Designing a minibinder against a Vibrio monooxygenase family protein

The target was a Vibrio protein of the antibiotic biosynthesis monooxygenase family, or possibly one domain of it. Its site consisted mostly of helices rich in aromatic and charged residues, with an adjoining loop and a few strand residues. All structures and effects on binding described here were predicted by a model, and none was measured in a laboratory.

Target sequence: MFIAIYEFEVKAGRVEVFRHAWFEVTKYLHQYAGSLGSRLHDTQQPEVLLAYAQWPDEESWCTPKEIEDPNYHYYWRVMKDCLVASRTLHKLTTNTDYLQQQPFEN

Starting binder, 92 residues: GIKFEAYENPMGPYKMYLLEIEEGDKIYYALMAGKTLALYAVPKSQPEDEPVKYGVAVKLEDINSSDLSDEEVKEFLLEKLKEFMEKVKEEQ

Computed backbone of the complex, before any changes:
């Protein structure tokens, strides 16, 4: 299982807009592109957020299935416009897994 | 105005491209990443959290942005977005 860890430096006053756009993008990625889901985390710095993204393998992350909904791309632009900077901090392969599973809500 | 930007994908490994053209009461966008092309229009008054009404996204069969220079991508997107803008005007 492949994990990407992202850091987002968000423009002051734009964090709530960023969270909403990130959530919309992540829903599309999970529903259509092969993502196994993501989590967005607050950090000790109010405008810095960290995301955990889960994929079957690195290949699926590098060449995700295409999304033919223009709203996915729209929310991507909104998310990008909220950012000062972003980076992929880590690319990980899961070695041992002992997380408690939670089902997605209907 | 016309704005063009090439930027690093914040959640992936490949470069992304955005072209925007402001005209009338709308802003028109072309976004390209790899073989994906999206074209859409947003009213200037639209809240950022509402869905887009005028848009299309397609996979390109013979064109990949990774094979093009930034300027070649800009020229391609400009052509496609102007075609899209004409379609949106016809449907109003």
């Amino acid at each position: 299982m492949f994990i990407a860890i992202y850091e987002f430096e968000v423009k002051a006053g734009r964090v709530e807009v960023f969270r909403h756009a990130w959530f919309e993008v992540t829903k599309y990625l999970h529903q259509y592109a092969g993502s196994l889901g993501s989590r967005l985390h607050d950090t000790q710095q109010p405008e810095v957020l960290l995301a955990y993204a889960q994929w079957p393998d690195e290949e699926s992350w590098c060449t995700p299935k295409e999304i033919e909904d223009p709203n996915y791309h729209y929310y991507w632009r909104v998310m990008k416009d909220c950012l000062v900077a972003s980076r992929t901090l880590h690319k990980l392969t899961t070695n041992t897994d002992y997380l408690q599973q939670q089902p997605f809500e209907n | 105005g016309i704005k063009f930007e090439a930027y690093e994908n914040p959640m992936g490994p490949y470069k992304m491209y955005l072209l925007e053209i402001e005209e009338g009461d709308k802003i028109y966008y072309a976004l390209m990443a790899g073989k994906t092309l999206a074209l859409y229009a947003v009213p200037k008054s639209q809240p950022e959290d509402e869905p887009v009404k005028y848009g299309v996204a397609v996979k390109l069969e013979d064109i990949n942005s990774s094979d093009l220079s930034d300027e070649e991508v800009k020229e391609f997107l400009l052509e496609k977005l102007k075609e899209f803008m004409e379609k949106v005007k016809e449907e109003q």

The binder initially laid its strands against the target helix carrying H73, Y74, W76, R77 and K80. One binder loop placed M11 among the target's Y6, F8, W22, V25, W76 and M79, while another brought E48 to the target's R14. A script chose the mutations, all in the binder, and each mutant was built on and compared with the best design so far.

The first mutant changed E to D at position 48, with essentially no effect on predicted binding. The shorter loop residue lost its salt bridge to the target's R14 but kept a backbone hydrogen bond with the target's Y74. The salt bridge thus seemed dispensable, and the starting design stayed.

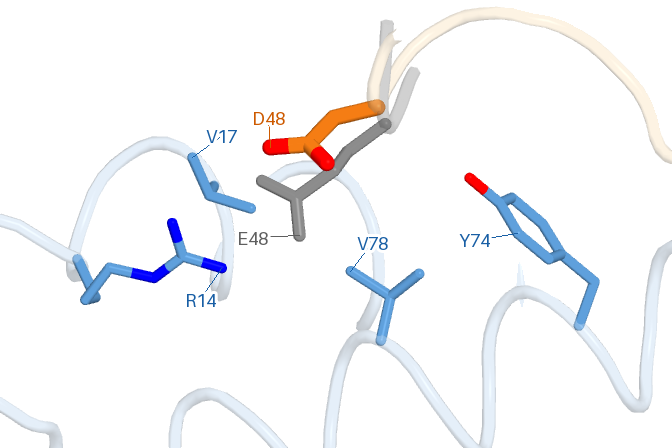
E to D at position 48 near the target's R14 and Y74, with the old side chain gray, the new one orange and target residues blue. Throughout, dashed lines are the polar contacts of just the one model drawn; the text counts only contacts that most of the models share.

Next came M to F at position 11, A to E at position 57 and K to E at position 59, and the predicted effect was negative. The model could not place this binder with confidence. Originally, A57 and K59 had rested against the target's E68 and E66, so the new glutamates may have been repelled. A rigid ring replacing the flexible M11 was another possible cause.

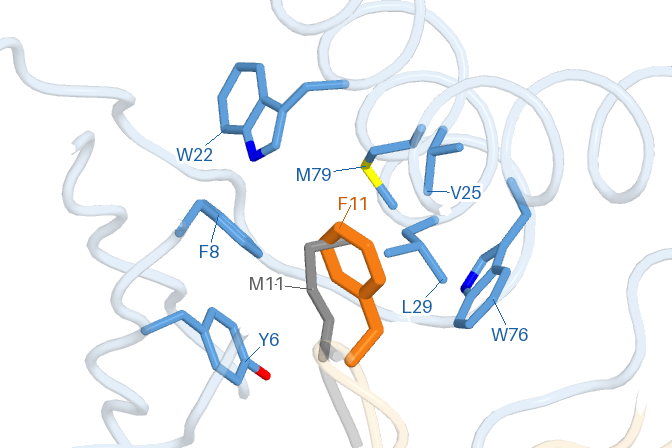
M to F at position 11, among the target's Y6, F8, W22 and M79.

Changing V to L at position 56 left the prediction about level. On the binder's fifth strand, valine only grazed the target's P70, and leucine grazed P70 and E68. The extra carbon found little to bury against.

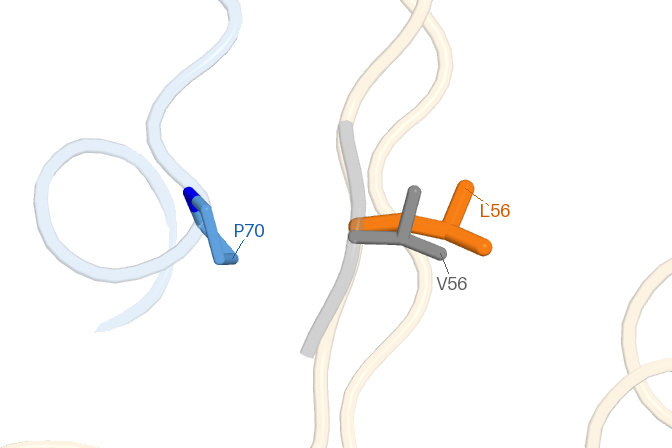
V to L at position 56, beside the target's P70.

The fourth mutant combined Y to Q at position 29, Y to F at position 40 and E to K at position 50, and was computed to be neutral. Glutamine lay against the target's R77 as tyrosine had. Phenylalanine kept the target's H73 and Y74 and added P70, suggesting that this patch did not need a hydroxyl. Position 50 remained peripheral with either charge.

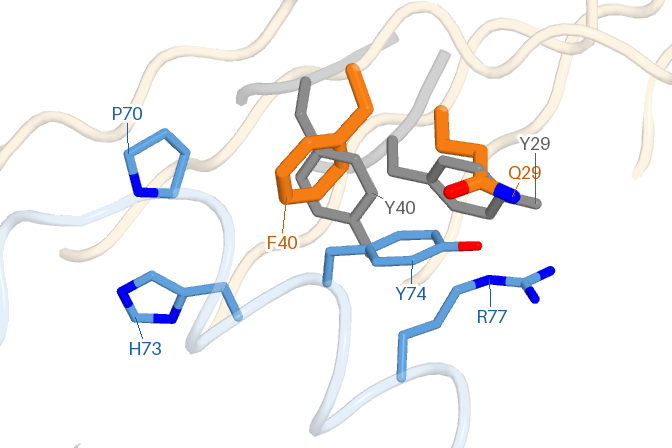
Y to F at position 40 and Y to Q at position 29, with the target's P70, H73, Y74 and R77.

With N to D at position 9, E to D at position 48 and G to H at position 55, the binder was less likely to bind, by the model. No reliable binding arrangement emerged. Since D48 had been tolerated alone, suspicion fell on the other two, which had only skirted the target's W76 and P70, respectively. Replacing glycine might have strained the binder, but the contacts could not settle this.

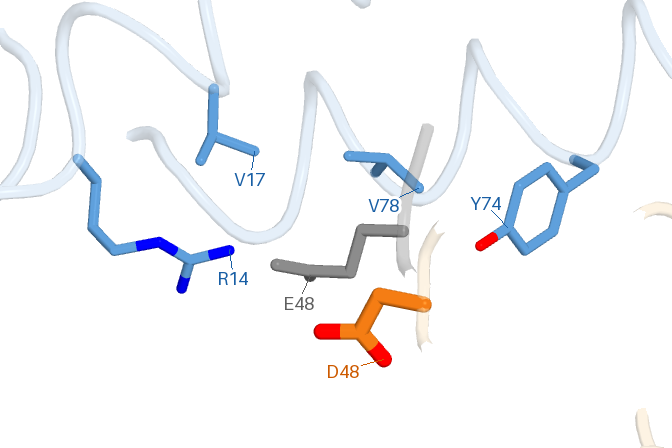
E to D at position 48, with the target's R14, V17, Y74 and V78.

Changing M to Y at position 16 made no real difference to predicted binding. Both side chains reached from the second strand to the target's W76, so an aromatic ring could apparently stand in for methionine. Elsewhere, the binder's Y7 gained contact with W76, while its M11 lost the target's F8 and a backbone hydrogen bond to Y6.

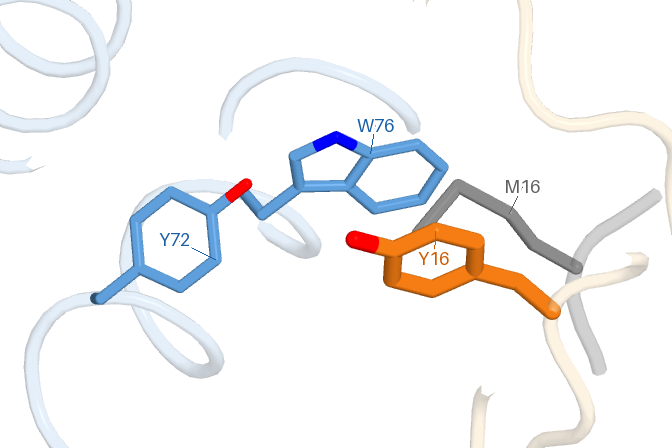
M to Y at position 16, near the target's Y72 and W76.

The mutation of P to Y at position 10 also came out even in the prediction. Proline had nestled against the target's W76 and L83, whereas tyrosine merely brushed W61, S86 and T88. The binder's M11 lost some contacts, perhaps offset by its Y7 reaching W76. The starting design remained the best design so far.

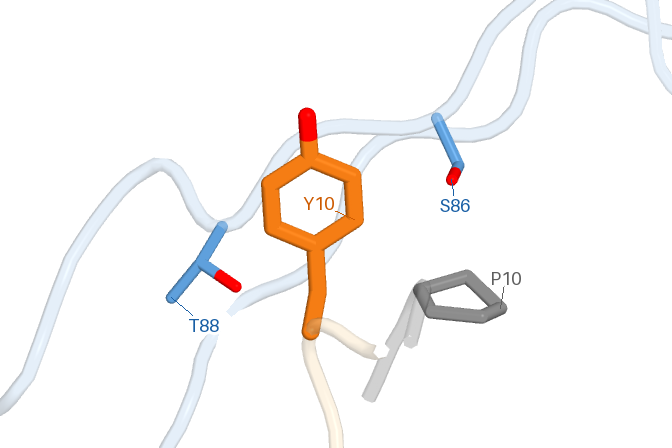
P to Y at position 10 near the target's S86 and T88, with the old binder laid onto the new pose.

The eighth mutant changed E to W at position 48 and was predicted to improve binding. Tryptophan gave up the salt bridge to the target's R14, kept the backbone hydrogen bond with Y74 and settled against V17 and H20. Covering that surface with a broad ring plausibly outweighed an exposed charge pair. This became the best design so far.

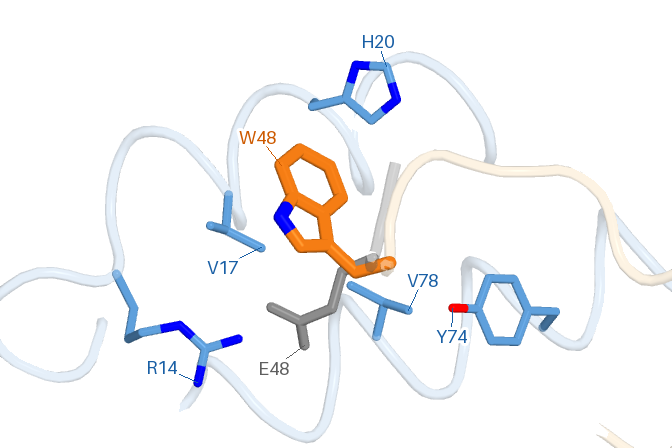
E to W at position 48, with the target's R14, V17, H20 and Y74.

Then Y to F at position 7, P to G at position 13 and Y to M at position 40 were introduced together, and the predicted effect was strongly positive. F7 touched the target's W76 as well as K80. M40 gave up tyrosine's hydrogen bond to the target's R77 and lay against H73 and Y74. G13 largely withdrew from the target's W61 and C62, where proline had sat.

Nearby, the binder's M11 gained a backbone hydrogen bond to the target's W61, and its Y14 reached the target's C62 and T63. Glycine's flexibility may have let this segment reseat itself, although no single mutation could be credited. All three were carried forward, along with W48.

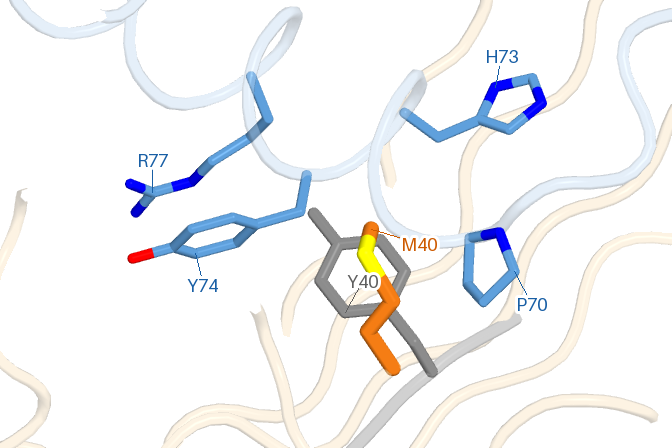
Y to M at position 40, with the target's P70, H73, Y74 and R77.

Combining G to F at position 12 with V to M at position 42 was computed to be highly unfavorable. Glycine had made little contact, while phenylalanine pushed in among the target's L29, W55, W61, P64 and W76. However, the binder's M11 lost the target's W22 and its hydrogen bond to W61, so the ring may have dislodged the loop. Position 42 touched the target's Y74 either way.

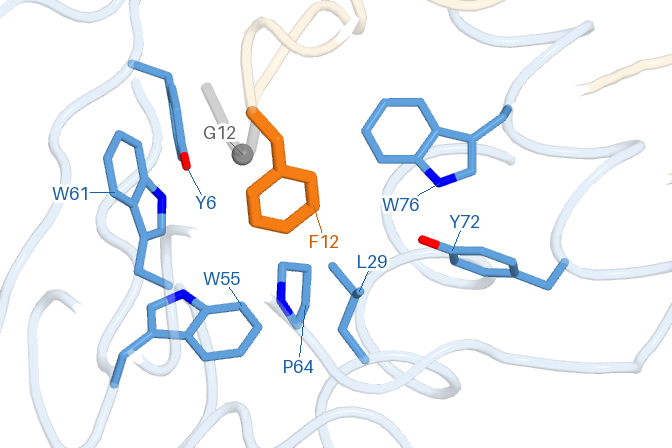
G to F at position 12, among the target's L29, W55, W61, P64 and W76.

A mutant with Y to A at position 14, E to D at position 20 and V to A at position 52 came out behind in the prediction. The binder's Y14 had stretched along the target's loop from C62 to K65, which alanine could hardly reach. A52 kept the target's Y74 but lost P70 and N71. Because D20 preserved a salt bridge with the target's R77, the two alanines seemed the likelier causes.

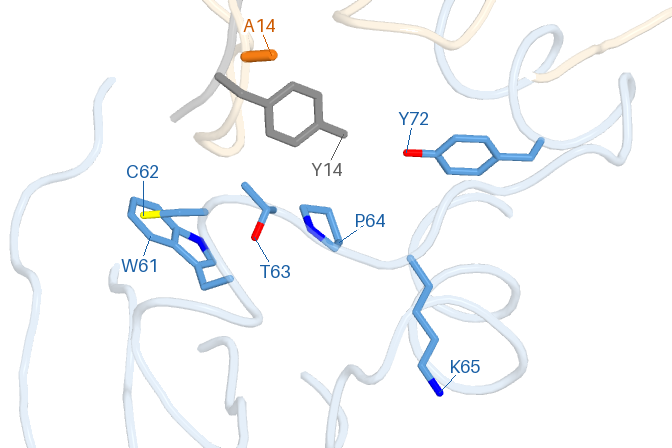
Y to A at position 14, beside the target's C62, T63, P64 and K65.

Changing M to F at position 16 and K to R at position 59 was predicted to impair binding greatly. F16 still met the target's W76, and R59 still formed a salt bridge with E66, though without lysine's packing. These local changes explained little, especially as tyrosine had been tolerated at position 16. A possible clue was that the binder's Y14 lost most of its hold on the target's loop.

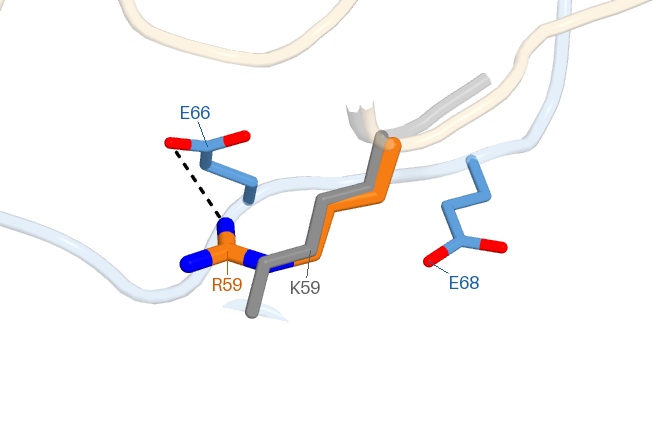
K to R at position 59, near the target's E66 and E68.

After M to G at position 16 and K to E at position 26, the binder was much less likely to bind, by the model. Glycine left no side chain to meet the target's W76 and may also have weakened the strand. The binder's Y14 lost the target's C62 and T63, and M11 lost its hydrogen bond to W61. Position 26 made no lasting target contact with either residue.

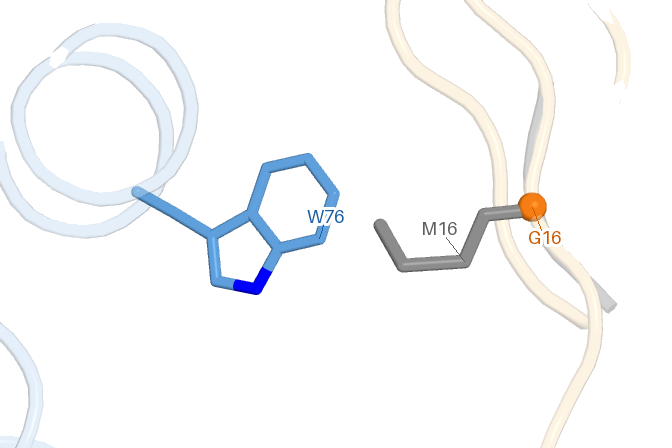
M to G at position 16, next to the target's W76.

For P to L at position 10 with Y to L at position 14, the predicted effect was strongly negative. L10 added the target's K80 and L83 to its contact with W76, but L14 barely reached C62. Leucine probably could not replace tyrosine's long, flat surface along that loop, though removing proline could also have contributed.

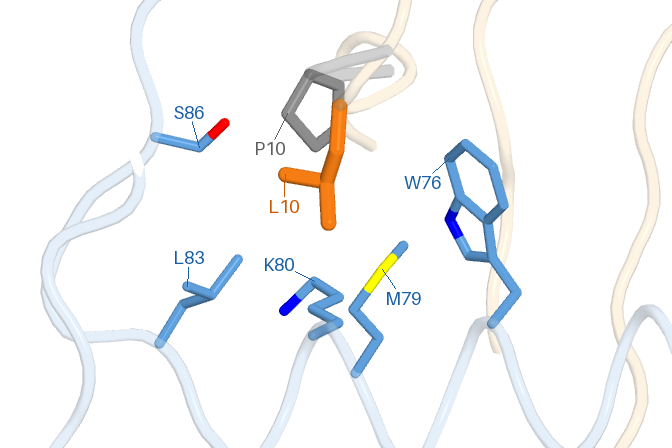
P to L at position 10, with the target's W76, K80 and L83.

The next mutant carried W to E at position 48 and Y to E at position 54, and was computed to be favorable. E48 regained the salt bridge to the target's R14 and the backbone hydrogen bond with Y74, and still touched V17, though it lay near the like-charged D81. The binder's D49 also gained a backbone hydrogen bond to the target's Y75. Position 54 had no stable target contact before or after.

Tryptophan had earlier beaten glutamate in the prediction, so either the preference at position 48 depended on the intervening mutations, or E54 helped indirectly. Both mutations were kept in the new best design so far.

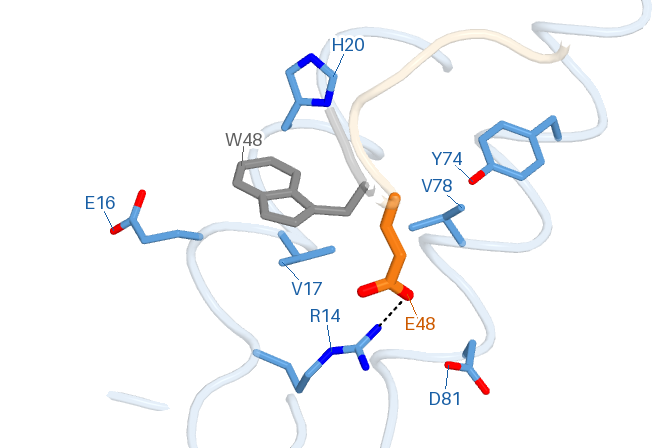
W to E at position 48, with the target's R14, V17, Y74 and D81.

Pairing Y to L at position 14 with A to L at position 33 put the design far behind in the prediction. L14 lost the target's loop altogether, L33 lost alanine's slight contact with the target's P64, and the binder's T36 no longer hydrogen-bonded to the backbone of K65. This again pointed to Y14 as important, although it was never changed alone.

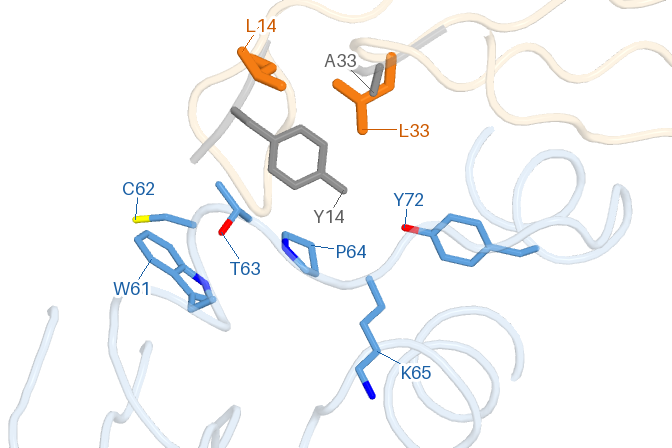
Y to L at position 14 and A to L at position 33, near the target's C62, T63, P64 and K65.

Changing M to I at position 11 and V to I at position 56 had a neutral predicted effect. I11 reproduced methionine's packing against the target's Y6, F8, W22 and M79 and its backbone hydrogen bonds to Y6 and W61, suggesting that the pocket accepted another aliphatic side chain of similar size. Position 56 still only grazed the target's P70. Neither mutation was kept.

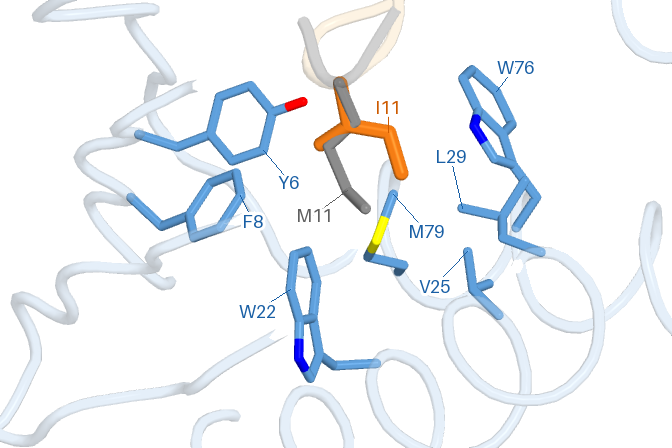
M to I at position 11, among the target's Y6, F8, W22 and M79.

The combination of M to F at position 11, M to A at position 16 and E to D at position 48 was predicted to impair binding severely. F11 kept both backbone hydrogen bonds but traded the target's F8 for V25 and W76. A16 scarcely reached W76, and D48 kept the salt bridge to the target's R14 but lost the hydrogen bond with Y74. Lost packing at position 16 was a plausible cause, but the three effects could not be separated.

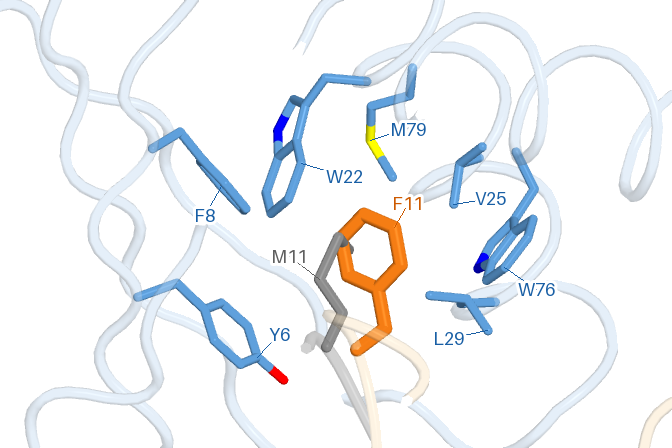
M to F at position 11, with the target's F8, W22, V25 and W76.

The best design overall was therefore the fifteenth mutant, with a confidently modelled interface and predicted binding far better than at the start. It carried Y to F at position 7, P to G at position 13, Y to M at position 40 and Y to E at position 54, with position 48 back at its original glutamate.

Final binder: GIKFEAFENPMGGYKMYLLEIEEGDKIYYALMAGKTLALMAVPKSQPEDEPVKEGVAVKLEDINSSDLSDEEVKEFLLEKLKEFMEKVKEEQ

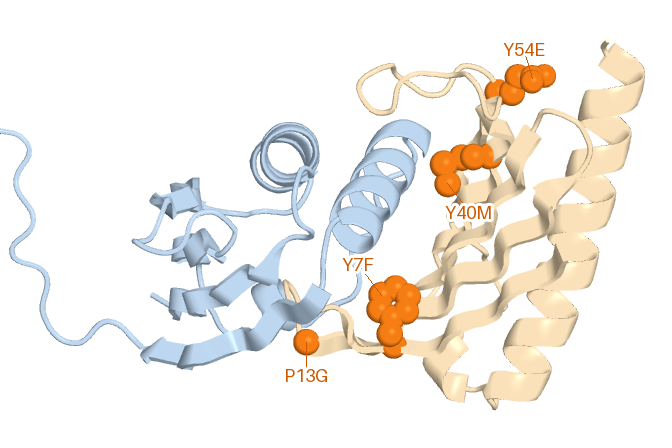
The final complex, with the target pale blue, the binder pale orange and the side chains that differ from the start as orange spheres.

For this target, the predictions favored a mainly hydrophobic interface with polar contacts around it. Binder position 11 suited methionine or isoleucine in the pocket formed by the target's Y6, F8, W22 and M79, followed by glycines at 12 and 13 and tyrosine at 14 along the target's C62 to K65. The target's W76 was best served by the binder's F7, P10 and a substantial side chain such as M16, and its Y74 by the binder's M40, V42 and V52. At the edges, the binder's E5 and K59 paired with the target's K80 and E66, while position 48 could use either glutamate for the target's R14 or tryptophan for its V17 and H20.

The predictions argued against phenylalanine at binder positions 11 or 12, replacing Y14, shrinking position 16, and placing acids opposite the target's E66 and E68. The pairing of F16 with R59 also fared poorly. These warnings all came from combined mutations, so they were less certain for any one residue than for the combinations tried.